Client: Which surface of the target does the binder cover?

Consultant: The target is a helix-turn-helix protein from Hyphomicrobiales. The binder, an antibody Fv, covers a largely polar stretch of helices and loops, with an acidic loop, two exposed aromatic rings and an arginine.

Client: Here is the target: MDIQQRVGQNIKSARTAAGLSQWQLVARIEALAEDTGVDQSYLSGLEAGRRNPTLQTLWLVAQALGVPLTQITDDGAIQAPG

And the starting Fv: VH: QVQLTESGPGLVAPSQSLSITCTVSGFKLRKASIHWVRQPPGKGLEWLVVIWSDGDTDYNSALKSRLSISKDNSKSQVFLKMNSLQTDDTAMYYCARITKTDYWGQGTTLTVSS VL: DIELTQSPATLSVTPGDSVSLSCRASQSVEDSLHWYQQKSHESPRLLIKYVSERISGIPSRFSGSGSGTDFTLSINSVETEDFGMYFCQQYFDTLYTFGGGTKLEIK

Predicted starting complex, target first:
């Protein structure tokens, strides 16, 4: 499993644990910044491991989810370590 | 003030290639996504391609073999290329920013005719 | 790919009539369904995003409803400036899709 797939799985896990649909997460991201360049189509690809996002994009996603960036970028686990 | 402006050749012969430029102002292209959408005369809208802020791209699967998109963030320009043009590629071509609030160019007409 | 089917293709109405335009998705798009208006010789204009959220400046006679696969744009008491094309659009998956459009025309 490559890092793009792992990060995508971490994002999906955090989003579903928060009870959010993809569009609800996008709406939260849009509330954080004017020019995000992220919509539901981008997020779908991101969760599927098809994207190589910038650090700024991952930062916005983490803020919208209310989780630390380290949870999103965790390279060794699908579940948060505790 | 956000503006997008398309510029292209107008008339092209069949089998030739199309190159259209979208010039943007009022926002940083580096932070935005830009879409291309076309509309044949008297018909509906057909999405073609997006270039994301990070440079990643997604293409309409039916047209993917003939399309390419690129950008130059420093010039605030997005470039669409379409190869192997046929008469049914005749359409108005729009560039647009479609995220929080949409902004569309006025479009540029391409006619493919011998 | 997700297909969007709009019906009817054409609505002929008199100003003052109320109308409903249908958009059906081939699979669920949840609430990632948007409506555009395009008047003759103009670029498309976003009316409603995420099923029911009216864009600033859009009159309250426009409203949207539905979820999943079945969506409706309603125009209460059509005005003369409302005639034109209406498109639904989705971007739930990695591809953008427009419906074929509904033409709203004067009877």
């Amino acid at each position: 499993m490559d890092i793009q797939q792992r990060v995508g799985q971490n994002i999906k896990s955090a989003r579903t644990a928060a009870g959010l649909s993809q569009w609800q997460l996008v709406a939260r991201i849009e509330a954080l910044a004017e020019d995000t360049g992220v919509d539901q189509s981008y997020l779908s690809g991101l969760e599927a491991g098809r994207r190589n996002p910038t650090l700024q994009t991952l930062w916005l996603v983490a803020q919208a989810l209310g989780v630390p960036l380290t949870q999103i970028t965790d390279d060794g686990a699908i579940q948060a370590p505790g | 003030q956000v503006q997008l402006t398309e510029s292209g050749p107008g008339l092209v012969a069949p089998s030739q290639s199309l190159s259209i430029t979208c010039t943007v102002s009022g926002f940083k292209l580096r932070k935005a996504s830009i879409h291309w959408v076309r509309q044949p005369p008297g018909k509906g809208l057909e999405w073609l391609v997006v270039i994301w802020s990070d440079g990643d791209t997604d293409y309409n699967s039916a047209l993917k073999s003939r399309l390419s998109i690129s950008k130059d963030n420093s010039k605030s320009q997005v470039f669409l290329k379409m190869n192997s043009l046929q008469t049914d590629d005749t359409a108005m071509y729009y560039c647009a920013r479609i995220t929080k609030t949409d902004y569309w160019g006025q479009g540029t007409t391409l006619t493919v005719s011998s | 790919d997700i297909e969007l089917t709009q019906s009817p293709a054409t609505l002929s109405v008199t100003p003052g009539d109320s109308v409903s335009l249908s958009c059906r998705a081939s699979q669920s798009v949840e609430d990632s369904l948007h409506w555009y208006q395009q008047k003759s010789h103009e670029s498309p204009r976003l009316l409603i995003k995420y099923v029911s959220e009216r864009i600033s400046g859009i009159p309250s006679r426009f409203s949207g409803s539905g979820s999943g696969t079945d969506f409706t744009l309603s125009i209460n008491s059509v005005e003369t400036e409302d005639f034109g094309m209406y498109f639904c659009q989705q971007y739930f998956d990695t591809l953008y899709t427009f419906g074929g459009g509904t033409k709203l025309e004067i009877k």

Consultant: Numbering runs sequentially along each chain; binder residues carry VH or VL, and all others are the target's. All structures and binding outcomes here are computational estimates, not measurements. Each mutant is compared with the parent, the best design so far.

Client: What happens with VH I98T/T99G and VL Y91S? VH Ile98 grazes Asp39, VH Thr99 grazes Glu30 and Gly37, and VL Tyr91 rests against Asp39 and Gln40.

Consultant: Predicted affinity increases greatly, and this becomes the parent. The smaller residues make little contact themselves, but VH Ser33 now packs against Gly37, while VH Arg97 trades its Asp35 salt bridge for packing. Less bulk may let the loops settle closer.

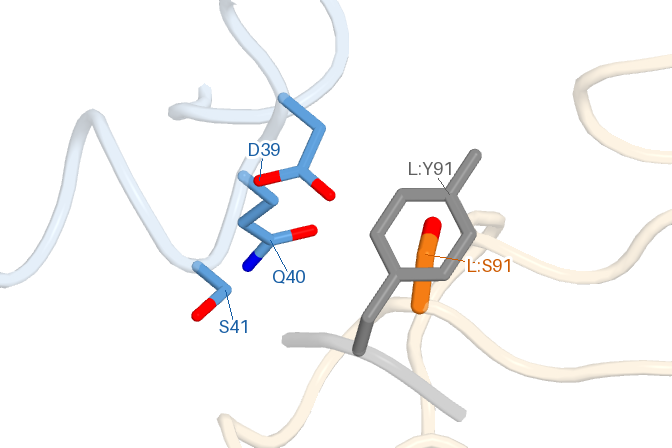
VL Y91S beside Asp39, Gln40 and Ser41, with the old side chain gray, the new one orange and target residues blue. Each close-up shows one of several predicted models, with close polar atoms joined by dashes; the discussion ignores those that don't recur across predictions.

Client: And VH A32N/D54Q with VL F92V? VH Ala32 brushes Asp35, VH Asp54 hydrogen-bonds to Tyr42, and VL Phe92 lies against Gln40.

Consultant: They are predicted to destabilize the complex strongly. VH Asn32 packs against Asp35 and VH Gln54 keeps the Tyr42 bond, but VL Val92 hardly reaches Gln40 and VH Ser33 loses its Gly37 packing. Those losses may outweigh the gains.

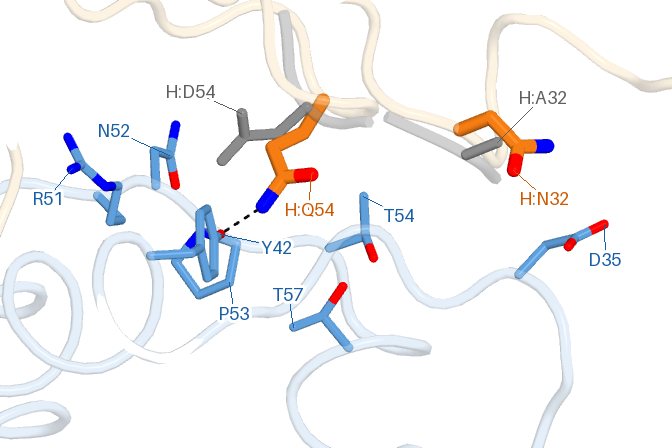
VH A32N/D54Q with Asp35, Tyr42 and Pro53.

Client: What about VH D54Y with VL Y50W/D93Q? Besides the Tyr42 contact, these involve VL Tyr50, which packs against Trp23 and hydrogen-bonds to Glu30, and VL Asp93, which skims Ser41.

Consultant: Predicted affinity decreases sharply, and no reliable binding arrangement emerges. Larger rings may crowd both sites.

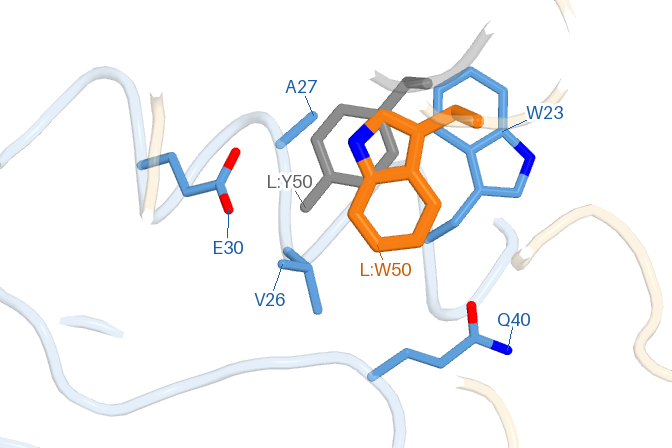
VL Y50W near Trp23 and Glu30.

Client: Suppose we take VH A32H and VL T94S/Y96N. VH Ala32 and VL Thr94 lightly touch Asp35 and Ser41, respectively; VL Tyr96 hydrogen-bonds to Asp39 and covers Ser41.

Consultant: The modelled complex is much less stable. VH His32 hydrogen-bonds to Asp35, and VL Ser94 to Arg50 and Arg51, but VL Asn96 misses Asp39 and the Gly37 packing by VH Ser33 goes. New peripheral bonds apparently cannot replace these central contacts.

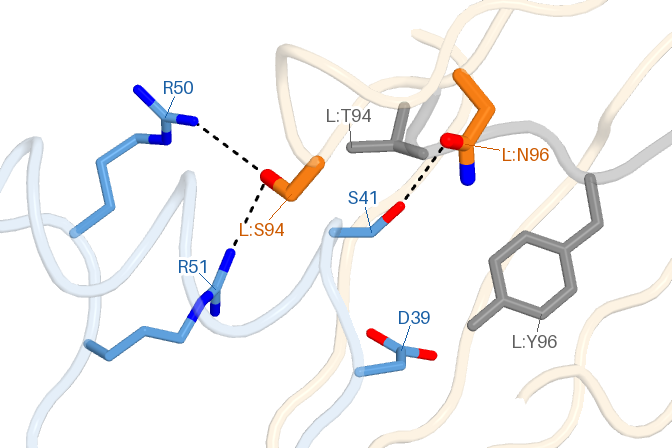
VL T94S/Y96N with Asp39, Ser41, Arg50 and Arg51.

Client: How does VH S33G/D56P with VL Y96V fare? VH Ser33 bonds to Gly37's backbone, VH Asp56 forms a salt bridge with Arg51, and VL Tyr96 holds Asp39.

Consultant: A large decrease in affinity is predicted, and the Fv's placement is uncertain. None of the new side chains can make those polar bonds, which may explain it.

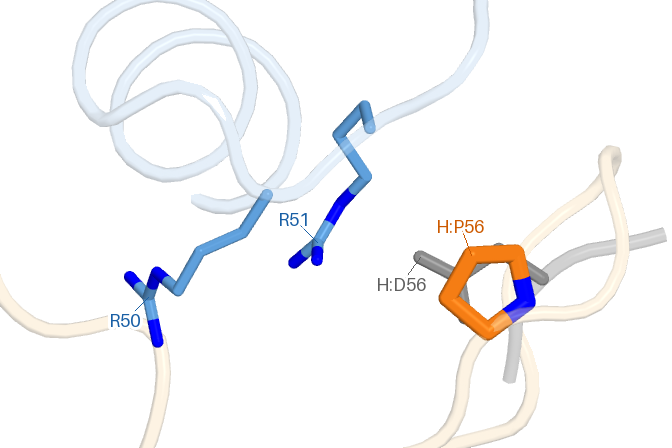
VH D56P near Arg50 and Arg51.

Client: Consider VH D54P/D56M/K100R. The aspartates engage Tyr42 and Arg51, and VH Lys100 leans on Glu34.

Consultant: This mutant is predicted to destabilize the complex severely, leaving no dependable pose. CDR-H2 loses two carboxylates, probably weakening its attraction to Arg51.

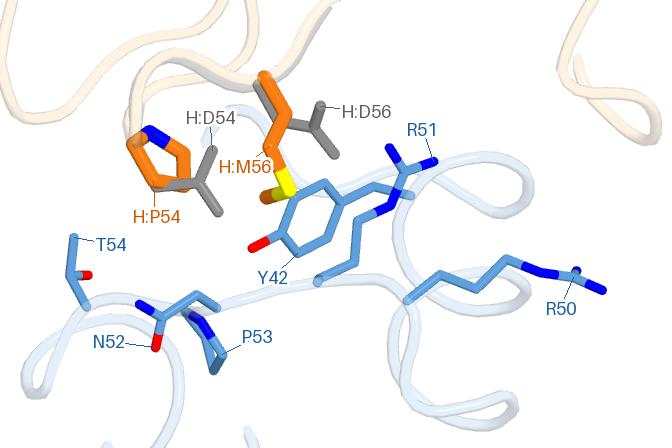
VH D54P/D56M laid onto the parent's pose, near Tyr42 and Arg51.

Client: And VH D54L with VL E30I/Y50M? VH Asp54 meets Tyr42, VL Glu30 grazes Ser21, Trp23 and Gln40, and VL Tyr50 spans Trp23 and the target's Glu30.

Consultant: Again predicted affinity decreases steeply, without a trustworthy structure. Nonpolar replacements give up the hydrogen bonds to Tyr42 and Glu30, a plausible cost on so polar a surface.

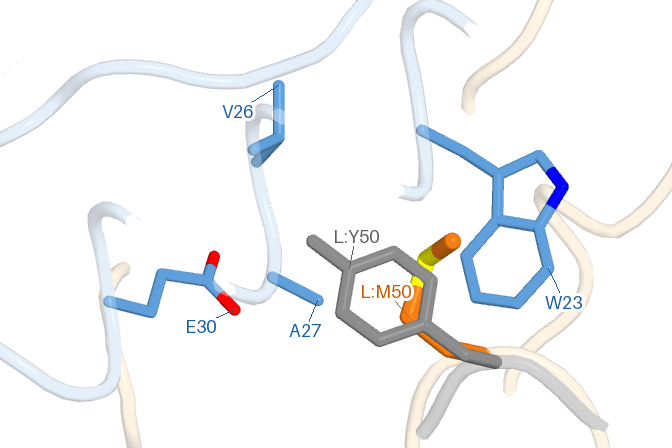
VL Y50M laid onto the parent's pose, near Trp23 and Glu30.

Client: What of VH S33R with VL D31F/S32N? VH Ser33 contacts Gly37, VL Asp31 lies against Trp23, and VL Ser32 hydrogen-bonds to Gln40.

Consultant: These mutations are predicted to stabilize the complex, giving a new parent. VH Arg33 hydrogen-bonds to Thr36 and Val38's backbone, VL Asn32 bonds to and packs against Gln40, and VL Phe31 meets Trp23. An aromatic ring plausibly suits tryptophan better than a carboxylate does, though no mutation is tested alone.

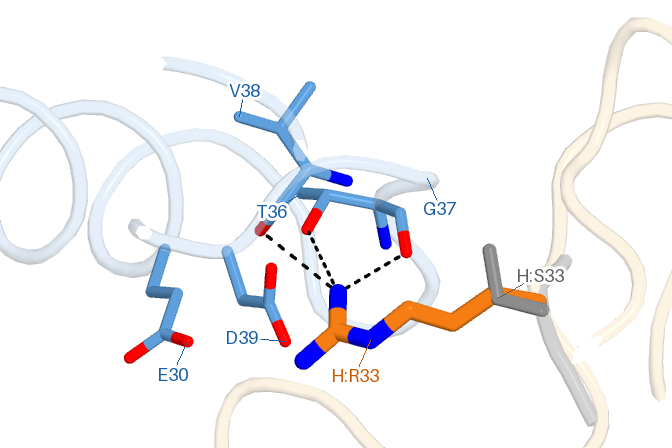
VH S33R with Thr36, Gly37 and Val38.

Client: Then VH K28R with VL F31Y/N32D? VH Lys28 brushes Asp35, and the VL pair contacts Trp23 and Gln40.

Consultant: Predicted affinity decreases. VH Arg28 and VL Tyr31 keep similar contacts, but VL Asp32 loses the Gln40 hydrogen bond, perhaps because its side chain cannot donate one. VH bonds to Thr36's side chain and Glu34's backbone also disappear.

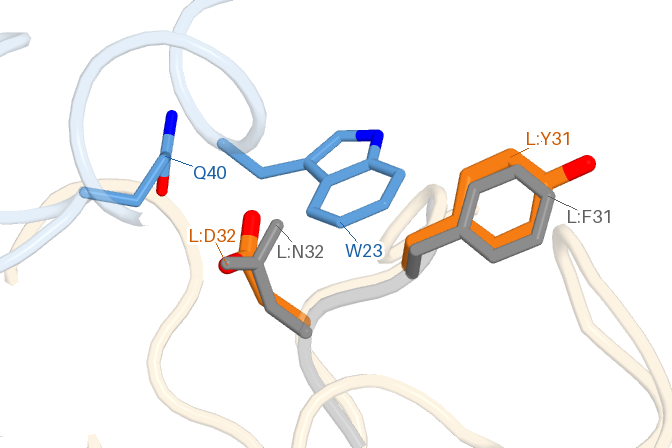
VL F31Y/N32D beside Trp23 and Gln40.

Client: How about VH F27W/D58N with VL Y50K? VH Phe27 skims Asp35, VH Asp58 pairs with Arg51, and VL Tyr50 contacts Trp23 and Glu30.

Consultant: The complex is predicted to be far less stable, and its geometry is unclear. Removing both a charge facing Arg51 and a ring facing Trp23 is a likely cause.

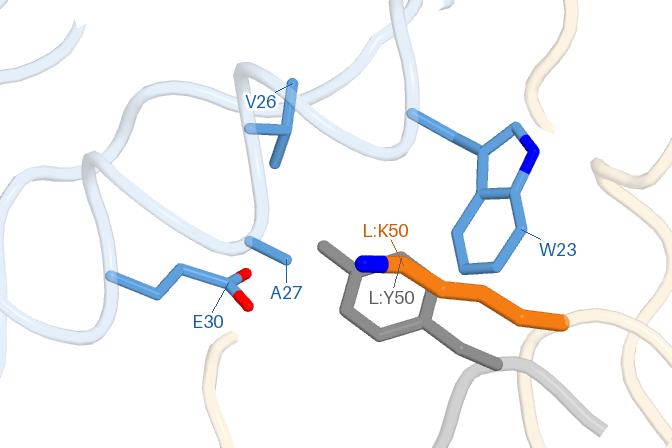
VL Y50K near Trp23 and Glu30.

Client: What do VH F27K/R30S and VL F92N do? VH Phe27 is just within reach of Asp35, VH Arg30 has no persistent contact, and VL Phe92 packs against Gln40.

Consultant: They bring a large decrease in predicted affinity. Yet VH Lys27, VH Arg33 and VH Arg97 gain salt bridges to the acidic residues, and VL Asn92 hydrogen-bonds to Gln40. Lost packing on Gln40, Asp35 and Glu30 may matter, but contacts alone don't explain the size.

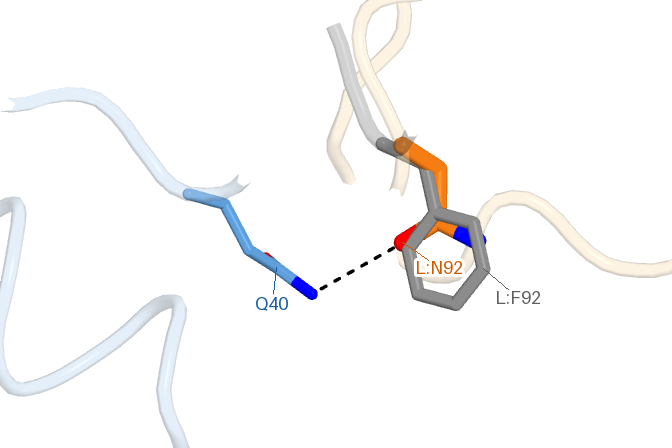
VL F92N beside Gln40.

Client: And VH K28H/R97N/G99R? VH Lys28 brushes Asp35, VH Arg97 packs against it and bonds to Glu34's backbone, and VH Gly99 grazes Glu30 and Glu34.

Consultant: Strong destabilization is predicted. VH His28 and VH Asn97 make no lasting contact, while VH Arg99 forms a salt bridge with Asp35. The Fv shifts and VH Arg33 leaves Thr36 and Val38, suggesting that the relocated arginine disturbs the fit.

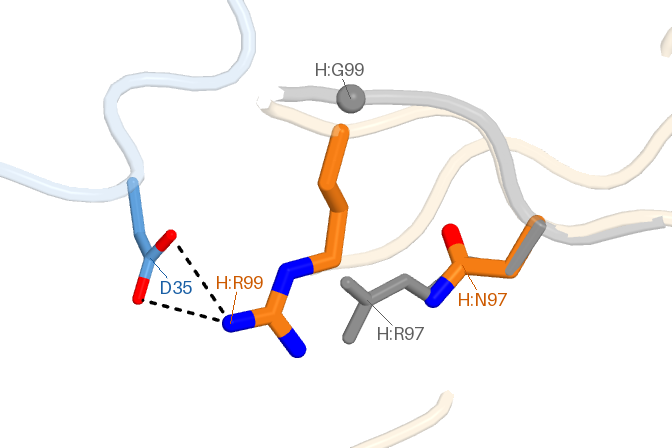
VH R97N/G99R near Asp35, with the parent laid onto the new pose.

Client: What about VH R33A/T101R with VL N32S? VH Arg33 bonds to Thr36 and Val38, VH Thr101 grazes Glu34, and VL Asn32 holds Gln40.

Consultant: Predicted affinity increases, so this becomes the parent. VH Ala33 keeps only the Gly37 packing, the restored VL Ser32 bonds to Gln40, and VH Arg101 has no steady partner. VH Lys100 and VL Tyr50 also lose contacts with Glu30. The gain has no clear contact explanation, but VH Arg33's bonds seem dispensable.

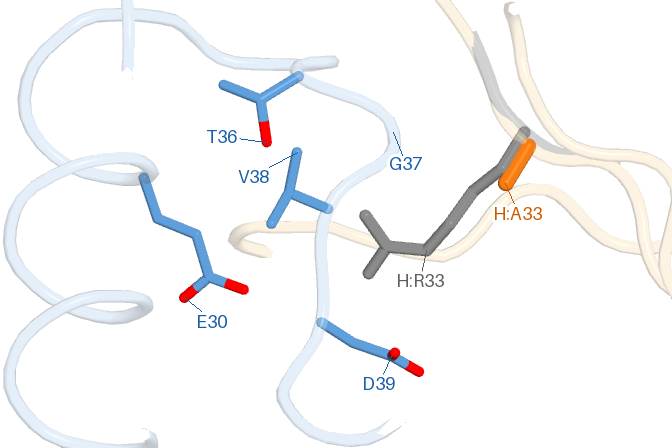
VH R33A with Thr36, Gly37 and Val38.

Client: And VH D54R with VL S91D/D93G? VH Asp54 contacts Tyr42 and Pro53, VL Ser91 skims Asp39 through Ser41, and VL Asp93's backbone bonds to Ser41.

Consultant: They are predicted to destabilize the complex greatly, with no convincing pose. Like charges may repel: VH Arg54 would sit near Arg51, and VL Asp91 near Asp39.

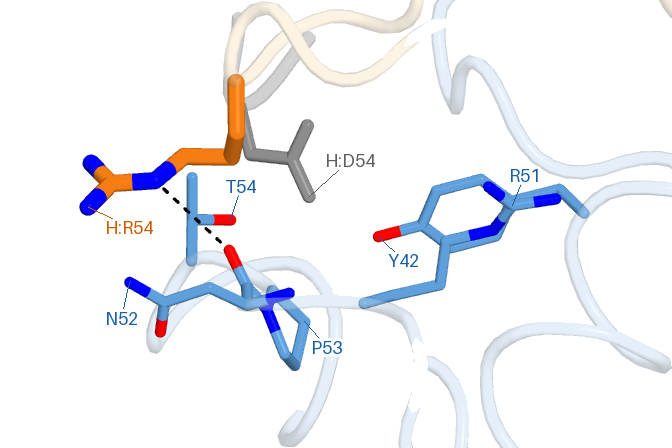
VH D54R near Tyr42, Arg51 and Pro53.

Client: What follows from VH K31Q/D54Y/K100H? VH Lys31 brushes Asp35 through Gly37, VH Asp54 bonds to Tyr42, and VH Lys100 rests on Glu34.

Consultant: Predicted affinity decreases markedly, and the pose is unresolved. Losing two positive charges beside the acidic loop may hurt, as may replacing VH Asp54.

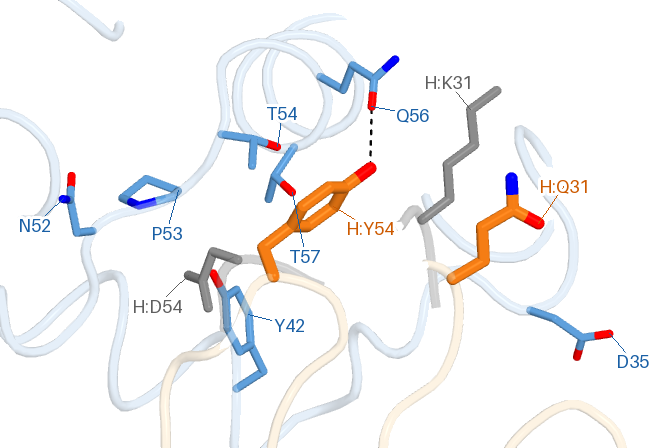
VH K31Q/D54Y with Asp35, Tyr42 and Pro53.

Client: Which design comes out best?

Consultant: The one carrying VH S33A/I98T/T99G/T101R and VL D31F/Y91S. Its interface is modelled confidently, and its predicted affinity is far above the starting design's: VH: QVQLTESGPGLVAPSQSLSITCTVSGFKLRKAAIHWVRQPPGKGLEWLVVIWSDGDTDYNSALKSRLSISKDNSKSQVFLKMNSLQTDDTAMYYCARTGKRDYWGQGTTLTVSS VL: DIELTQSPATLSVTPGDSVSLSCRASQSVEFSLHWYQQKSHESPRLLIKYVSERISGIPSRFSGSGSGTDFTLSINSVETEDFGMYFCQQSFDTLYTFGGGTKLEIK

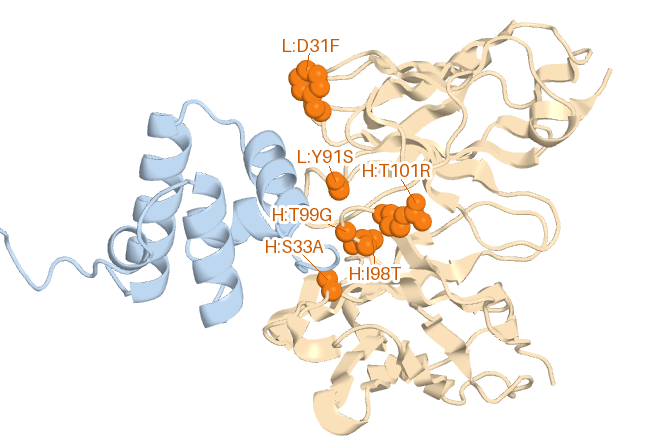
The whole final complex, with the target pale blue, the binder pale orange and side chains that differ from the start as orange spheres.

Client: So what does this target want?

Consultant: The predictions favor matched charges: VH Asp56 and VH Asp58 against Arg51, VH Arg97 and VH Lys100 at Asp35 and Glu34, and framework VL Lys49 at Glu30. They favor aromatics at VL 31 and 50 against Trp23, VL 92 against Gln40, and VH 52 over Gly37, Asp39 and Tyr42. Hydrogen bonds run from VH Asp54 to Tyr42, VL Tyr96 to Asp39, and VL Ser32 to Gln40. Small residues appear to suit VH 99 and VL 91, and alanine suffices at VH 33.

They disfavor trading these contacts for extra peripheral bonds, or replacing VH Asp54, VH Asp56, VL Tyr50, VL Phe92 or VL Tyr96. Every mutant altering one of those fares far worse, though accompanying mutations leave each position's share uncertain.